Shaping a minibinder against a cupin domain

A phenylalanine on one of the target's helices sits at the middle of this binding site, surrounded by nonpolar side chains, several prolines and a few glutamates. The target is a cupin type-2 domain-containing protein from Pseudomonadota, and the binder is an 83-residue minibinder. All structures and binding effects described here come from computation, and none has been measured.

Target sequence: MQIRRVVTGHDGQGKSVFISDASAPRAKDFSDIPGYGFSQVWCSEAALDGDQSTQGGSLLPGVGGSSLLMVSFPPDSVMAAPLDPQRAFAEMVEALPGLIECFEPEAPGMHRTPTLDYVVIIEGELWLELDDGEERLLRSGEVVIQNGTRHAWRNKSDQVAKAVFFMQGMAR

Starting binder sequence: NEEKKKKKKKFLKKQKKKLIKALKKLKKKLKKEDDDNDEEIKTVKELIKQLKNADDDEEELISLFGTVMQFFWVPHSKNKKKK

Backbone model:
């Protein structure tokens, strides 16, 4: 998923300047799951200055840190029936460190992260599924506050959906 | 790098355990249903056997997890469809 990232900062005289204007450097388009992809646009840790996304590692922030993640979700029909499910899972293990560990293999899509998430649907529509089959439909421009609850994102449409996740690391 | 290897091994061991437990639970449920589930039960038994036999093989486990997780995408119990 290619995301133009504009970063501002200060020069040696304290003037506001553009530091960079380029594609966010940590991005993935899944070969084995067409339309699935992400960009970790920014990642910060509480004691560190600047973007930590280029260090690799977990997609989840540590306690007191944050992660800005943009995700494209293909239709559920694509997610459920990859041409090579073995290669698709291998690709997820490689590309989703920290995040893949939070998913339930016996309930595909269901996961929980120790984070407070501000989520905005930016394109298409997604159903948010909680426990006991409870679901809510969210369209472009609508917002979710995810309080570390067990959930799944379901794309019941025939189009790719996109959302932005501002994830904040929480103790428990 | 050594820490990454340890975390991946722990992850695979935990996921294997979860999948075997879920498959055993599904097998028990299918046997109790008054439907012709013999093919599905046979598939579940084979998946359990393959998971157990792939004990230390990381590549085989990852491959099997892909197959088993895709298997769980499809509902297998008629009682769940009515809720």
């Amino acid at each position: 998923m290619q995301i133009r990232r504009v970063v501002t900062g200060h020069d040696g005289q304290g003037k506001s300047v553009f530091i960079s204007d380029a594609s966010a450097p940590r991005a993935k388009d899944f070969s084995d799951i067409p339309g699935y992809g992400f960009s970790q646009v920014w990642c910060s840790e509480a004691a560190l200055d600047g973007d930590q996304s280029t260090q690799g590692g977990s997609l989840l922030p540590g306690v007191g840190g944050s992660s800005l993640l943009m995700v494209s979700f293909p239709p559920d029909s694509v997610m459920a029936a990859p041409l090579d499910p073995q290669r698709a899972f291998a690709e997820m293990v490689e590309a989703l460190p920290g995040l893949i560990e939070c998913f339930e293999p016996e309930a595909p899509g269901m996961h929980r992260t120790p984070t407070l998430d501000y989520v905005v649907i930016i394109e298409g529509e997604l159903w948010l599924e909680l426990d006991d089959g409870e679901e809510r439909l969210l369209r472009s421009g609508e917002v979710v506050i995810q309080n570390g609850t067990r959930h799944a994102w379901r794309n019941k449409s025939d189009q790719v959906a996109k959302a932005v996740f501002f994830m904040q690391g929480m103790a428990r | 790098n050594e820490e990454k290897k340890k975390k991946k091994k722990k992850f695979l061991k935990k996921q294997k355990k979860k999948l075997i437990k879920a498959l055993k639970k599904l097998k028990k449920k299918l046997k109790k249903e008054d439907d012709d589930n013999d093919e599905e039960i046979k598939t579940v038994k084979e998946l359990i056997k393959q998971l157990k036999n792939a004990d230390d093989d990381e590549e085989e486990l990852i491959s099997l997890f892909g197959t088993v997780m895709q298997f769980f995408w499809v509902p297998h119990s008629k009682n769940k469809k009515k809720k």

That phenylalanine is the target's F89. In the starting model, the binder's third helix lies against it through I62, F65 and M69, and continues toward target M79, A80 and P108. The binder's first helix covers target V93, I100 and E101 and the loop carrying P105 and E106. Each variant makes one mutation in the binder and is compared with the working design, the best one so far.

G66E, in the third helix, is predicted to be damaging. The glycine only grazes target P85 and F89, and with glutamate in its place the binder can no longer be positioned reliably. A likely reading is that a long, polar side chain fits poorly where the helix passes close to these two rings. The starting sequence remains the working design.

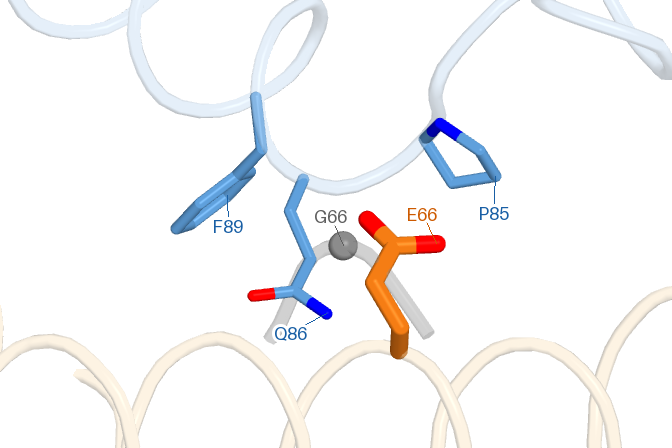
G66E beside target P85, Q86 and F89, with the old side chain in gray, the new one in orange and target residues in blue. Dashes in these pictures mark polar contacts in a single prediction; the text follows the consensus of the predictions, so the two can differ.

K17A, in the first helix, is predicted to be neutral. Neither lysine nor alanine makes a lasting contact with the target, so removing the long chain and its charge changes little. The mutation is not kept.

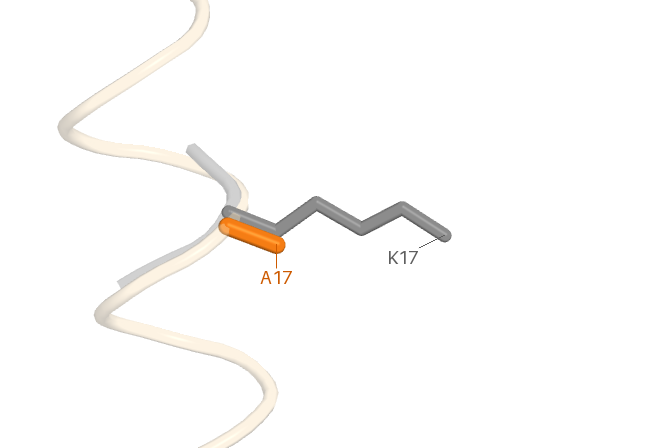
K17A, with no target residue near enough to be drawn.

With S63N, predicted binding stays about the same. Serine and asparagine, both small and polar, each rest against target Q86 from the third helix. Elsewhere, binder K18 and Q70 gain hydrogen bonds to the target backbone at E101 and A80 respectively, while I62 loses touch with F89. These shifts bring no net benefit, and serine stays.

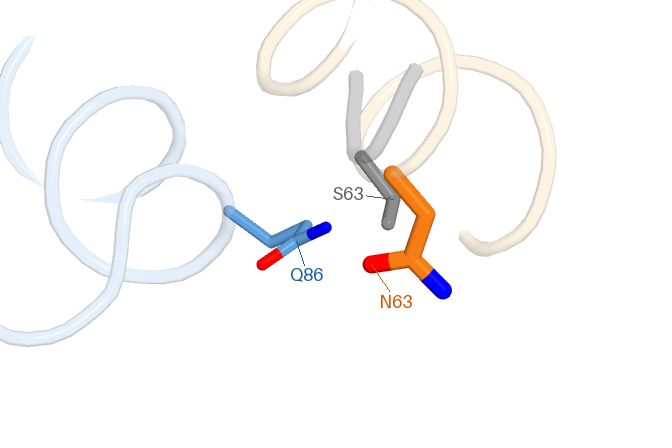
S63N next to target Q86.

Predicted affinity falls with F72N. This phenylalanine, far along the third helix, lies against target E106 and P108, and the asparagine variant has no dependable placement on the target. An aromatic face suits a proline ring and the carbon stretch of a glutamate, and a small amide probably cannot cover that surface. F72 is retained.

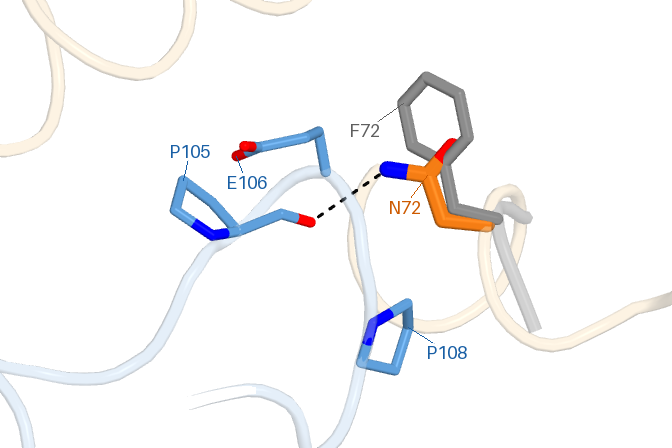
F72N near target P105, E106 and P108.

F11K is predicted to be severely deleterious. From the first helix, F11 nestles among target V93, I100 and E101, whereas the lysine variant yields no trustworthy bound arrangement. The nearby glutamate might seem to invite a positive charge, but valine and isoleucine make this a largely greasy patch, where a broad ring presumably fits much better than a flexible, charged chain. The mutation is dropped.

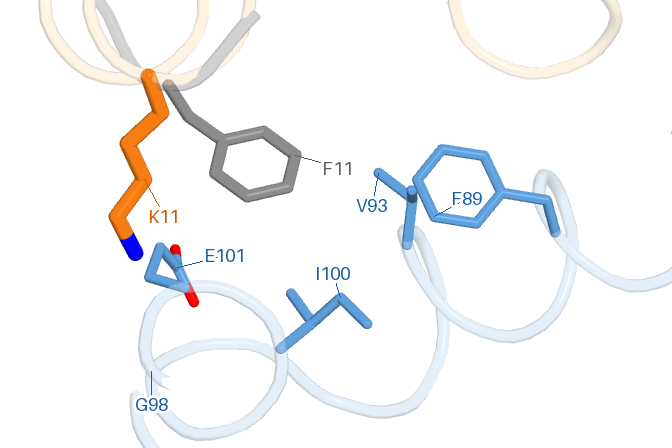
F11K, laid onto the earlier design's pose, with target F89, V93, G98, I100 and E101.

K7W is predicted to be highly advantageous. The lysine, one helical turn before F11, has no persistent partner on the target. Tryptophan reaches target V93, P97, I100 and E101 and also hydrogen bonds to E101. Its indole offers both a wide nonpolar face and an NH donor, which plausibly explains the fit to a hydrophobic patch edged by an acid.

Other contacts shift too. Binder K4 gains a hydrogen bond to the backbone of target E94, and K18 bonds to the backbone of E101 and F103, while F72 slips off P108. The K7W variant becomes the working design.

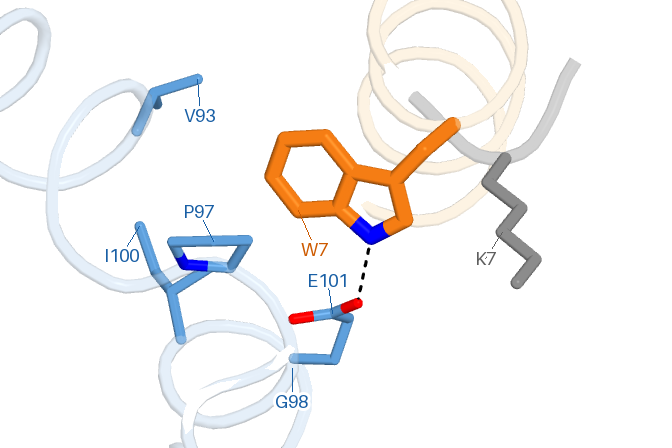
K7W with target V93, P97, G98, I100 and E101.

Predicted binding is much weaker with F11M. In the working design, F11 touches target F89 as well as V93, I100 and E101. Methionine holds on to V93 and E101 but loses F89 and I100, and binder K18 gives up its bond to F103. Being nonpolar is evidently not enough here, perhaps because a slender chain cannot span the space that the ring fills. F11 stays.

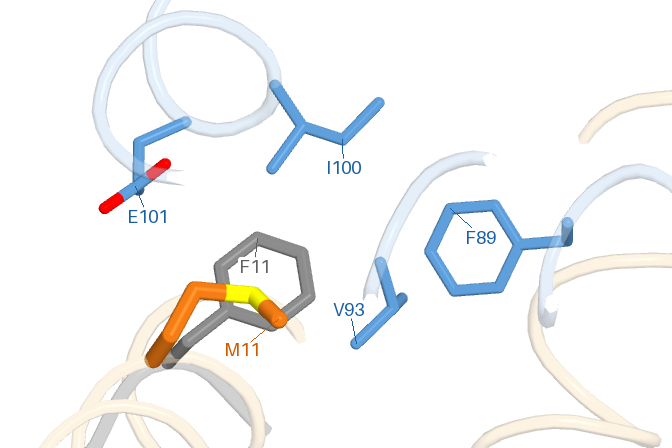
F11M among target F89, V93, I100 and E101.

G66A is predicted to be tolerated. Where glycine now skims target P85, Q86 and F89, the added methyl group settles against P85 and Q86. Hydrogen bonds from binder K18 to F103, T67 to Q86 and Q70 to A80 disappear. There seems to be room for a methyl group, though no net gain from it, and glycine is kept.

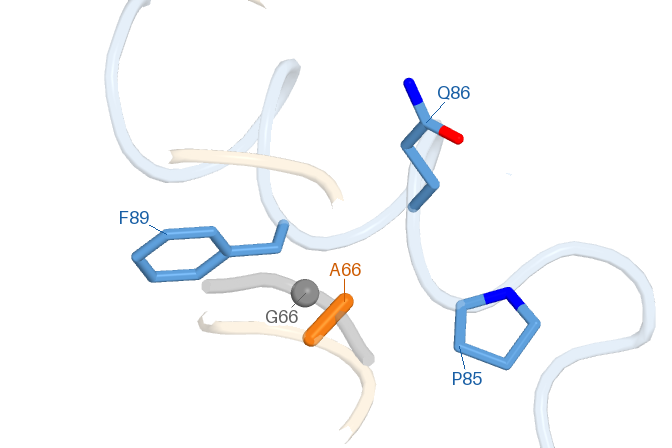
G66A beside target P85, Q86 and F89.

G66Q makes predicted affinity fall sharply. Glutamine meets target P85 and Q86, just as alanine does. Around it, binder F11 loses F89, K18 loses its bond to F103, and I62 takes up contact with Q86 as S63 leaves it. Together with the glutamate and alanine variants, this suggests a tight spot in which longer side chains disturb the seating of the binder, even when uncharged. The mutation is discarded.

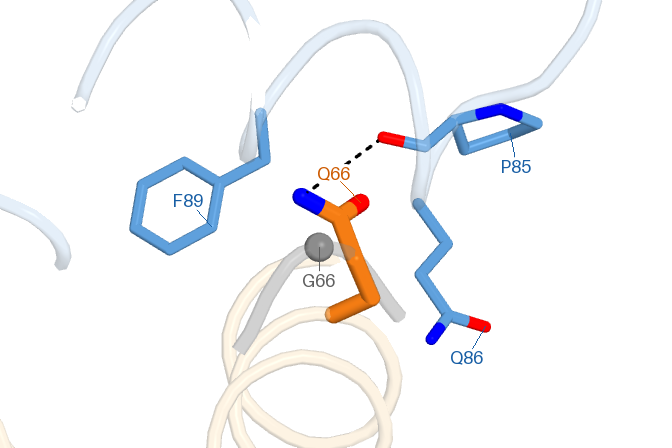
G66Q beside target P85, Q86 and F89.

F11L is predicted to be very damaging. Leucine preserves the contacts with target V93, I100 and E101 but does not reach F89. Binder K18 loses its backbone hydrogen bonds, Q15 moves against P105, and F72 trades P105 for P108. Like methionine, leucine fails to link F89 with the neighboring patch, which may be what the aromatic ring contributes. The working design is unchanged.

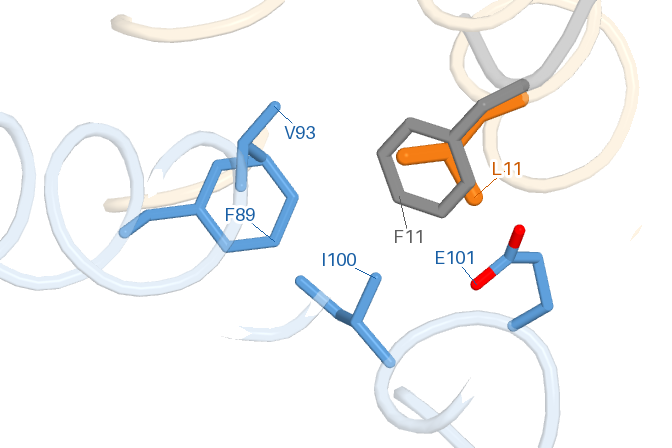
F11L among target F89, V93, I100 and E101.

For Q15S, predicted binding is weaker. This first-helix glutamine only brushes target F89, and the shorter serine makes no consistent contact. Binder K4 also loses its hydrogen bond to the backbone of E94, and K18 its bonds to E101 and F103. The direct contact seems too slight to explain the result, so glutamine may help indirectly, as it favors a helix more than serine does. Q15 is retained.

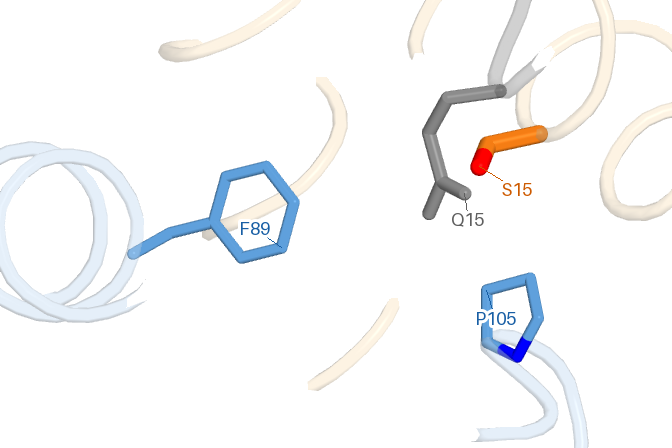
Q15S near target F89 and P105.

I62E is predicted to be deleterious. Isoleucine, in the third helix, sits against target F89 and A90, and glutamate touches the same residues. It brings a charge to a nonpolar surface, however, and the likely cost of stripping water from that charge may account for the outcome. The variant also loses the salt bridge from binder K8 to target E94, the K18 bond to F103 and the M69 contact with P105. Isoleucine stays.

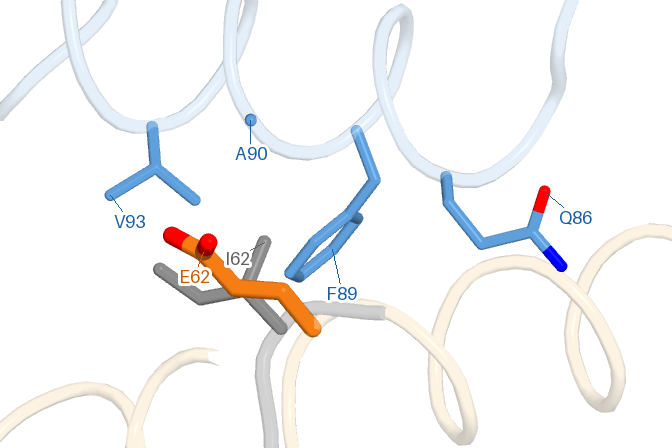
I62E with target Q86, F89, A90 and V93.

K4A leaves predicted affinity essentially unchanged. Near the start of the first helix, the lysine forms a salt bridge with target E94 and a hydrogen bond to its backbone, and alanine makes neither. Such pairings at the rim of an interface compete with water and often add little, which may be the case here. The mutation is not carried forward.

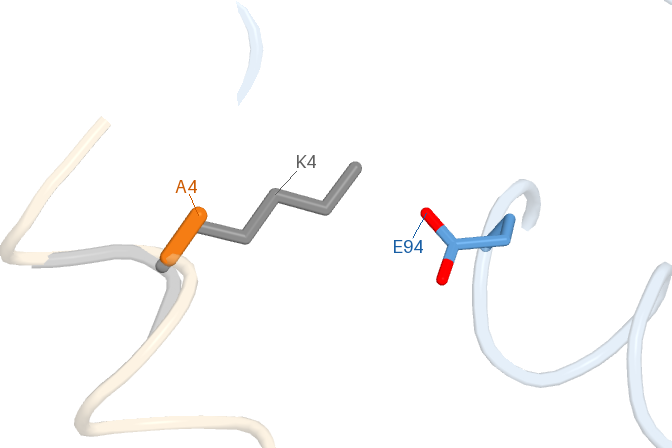
K4A near target E94.

Predicted affinity falls steeply with F11I. The ring's contacts with target F89, V93, I100 and E101 give way to a model in which the binder's position is uncertain. Isoleucine is hydrophobic, but it is shorter and branches close to the backbone. With lysine, methionine and leucine also faring badly, the size and flat shape of phenylalanine appear to matter, and it is kept.

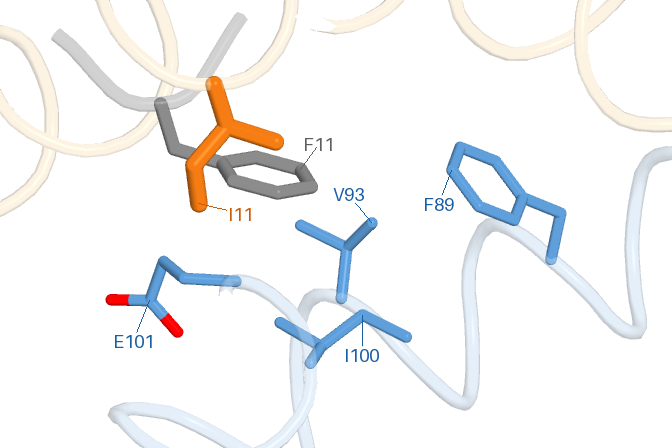
F11I among target F89, V93, I100 and E101.

K18R is predicted to be neutral. Lysine reaches from the first helix to hydrogen bond with the backbone of target E101 and F103, and it leans on P105. Arginine reproduces the bonds but not the proline contact. Either long, positively charged donor seems to suit these backbone carbonyls, and lysine remains.

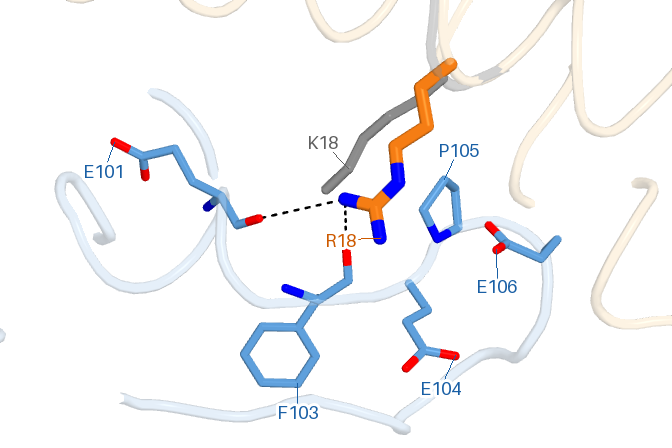
K18R with target E101, F103, E104, P105 and E106.

F65L is predicted to be beneficial. Both phenylalanine and leucine contact target F89 from the third helix, so the visible differences lie elsewhere. Binder L12 now reaches F89, L19 meets E106 and F72 regains P108, while F11 loses V93 and the backbone bonds from K4 to E94 and K18 to E101 vanish. The smaller leucine may let neighboring side chains close in around F89, although this mix of gains and losses does not settle the reason. The variant, which also carries K7W, becomes the working design.

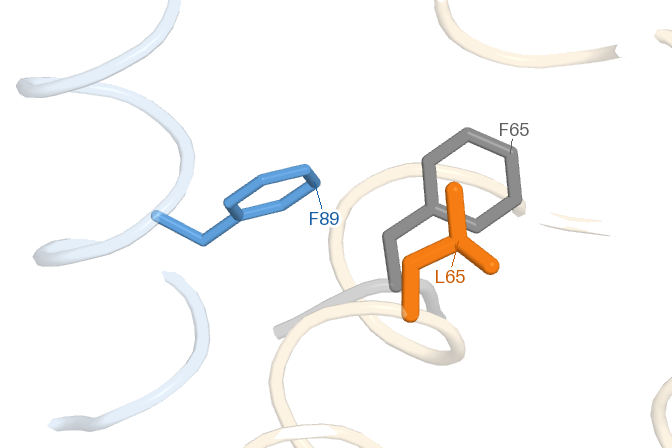
F65L against target F89.

W73T is predicted to be tolerated. The tryptophan, far along the third helix, spreads over target M79, A80 and P108, whereas threonine touches only P108. The contacts do not explain why so large a reduction has so little effect, though the M79 and A80 edge may simply contribute little. Tryptophan is kept.

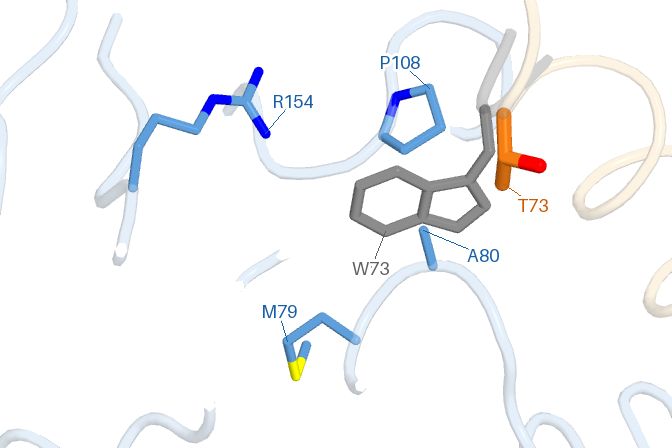
W73T with target M79, A80, P108 and R154.

The best design overall combines K7W and F65L. Its predicted binding is much stronger than that of the starting sequence, and its interface is modelled with confidence.

Final binder sequence: NEEKKKWKKKFLKKQKKKLIKALKKLKKKLKKEDDDNDEEIKTVKELIKQLKNADDDEEELISLLGTVMQFFWVPHSKNKKKK

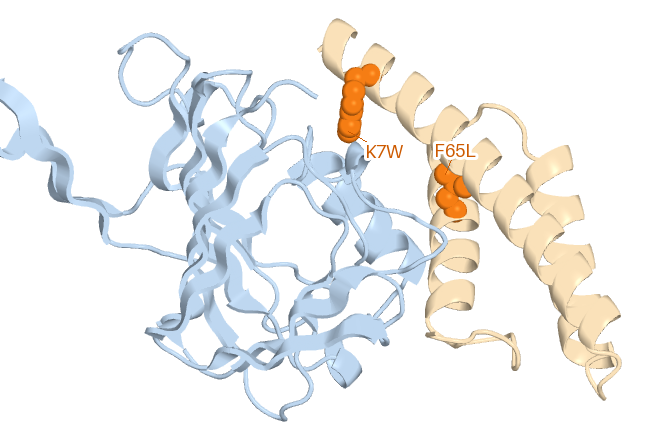
The whole final complex, with the target in pale blue, the binder in pale orange and the side chains that differ from the start as orange spheres.

For this target, the predictions favor nonpolar cover over F89 and the adjoining V93, P97 and I100. On the binder's first helix, that means tryptophan at position 7, which also hydrogen bonds to target E101, and phenylalanine at 11, where none of the tested replacements comes close. On the third helix, they favor isoleucine at 62 and leucine at 65 against target F89, glycine or alanine at 66, and an aromatic ring at 72 against E106 and P108. Binder L12 and M69 complete the modelled cover of F89 but are untested.

The predictions are more permissive at the edges, accepting alanine at binder positions 4 and 17, arginine at 18, asparagine at 63 and threonine at 73. They argue against a non-aromatic side chain at 11, serine at 15, a negative charge at 62, a long polar side chain at 66 and a small polar one at 72.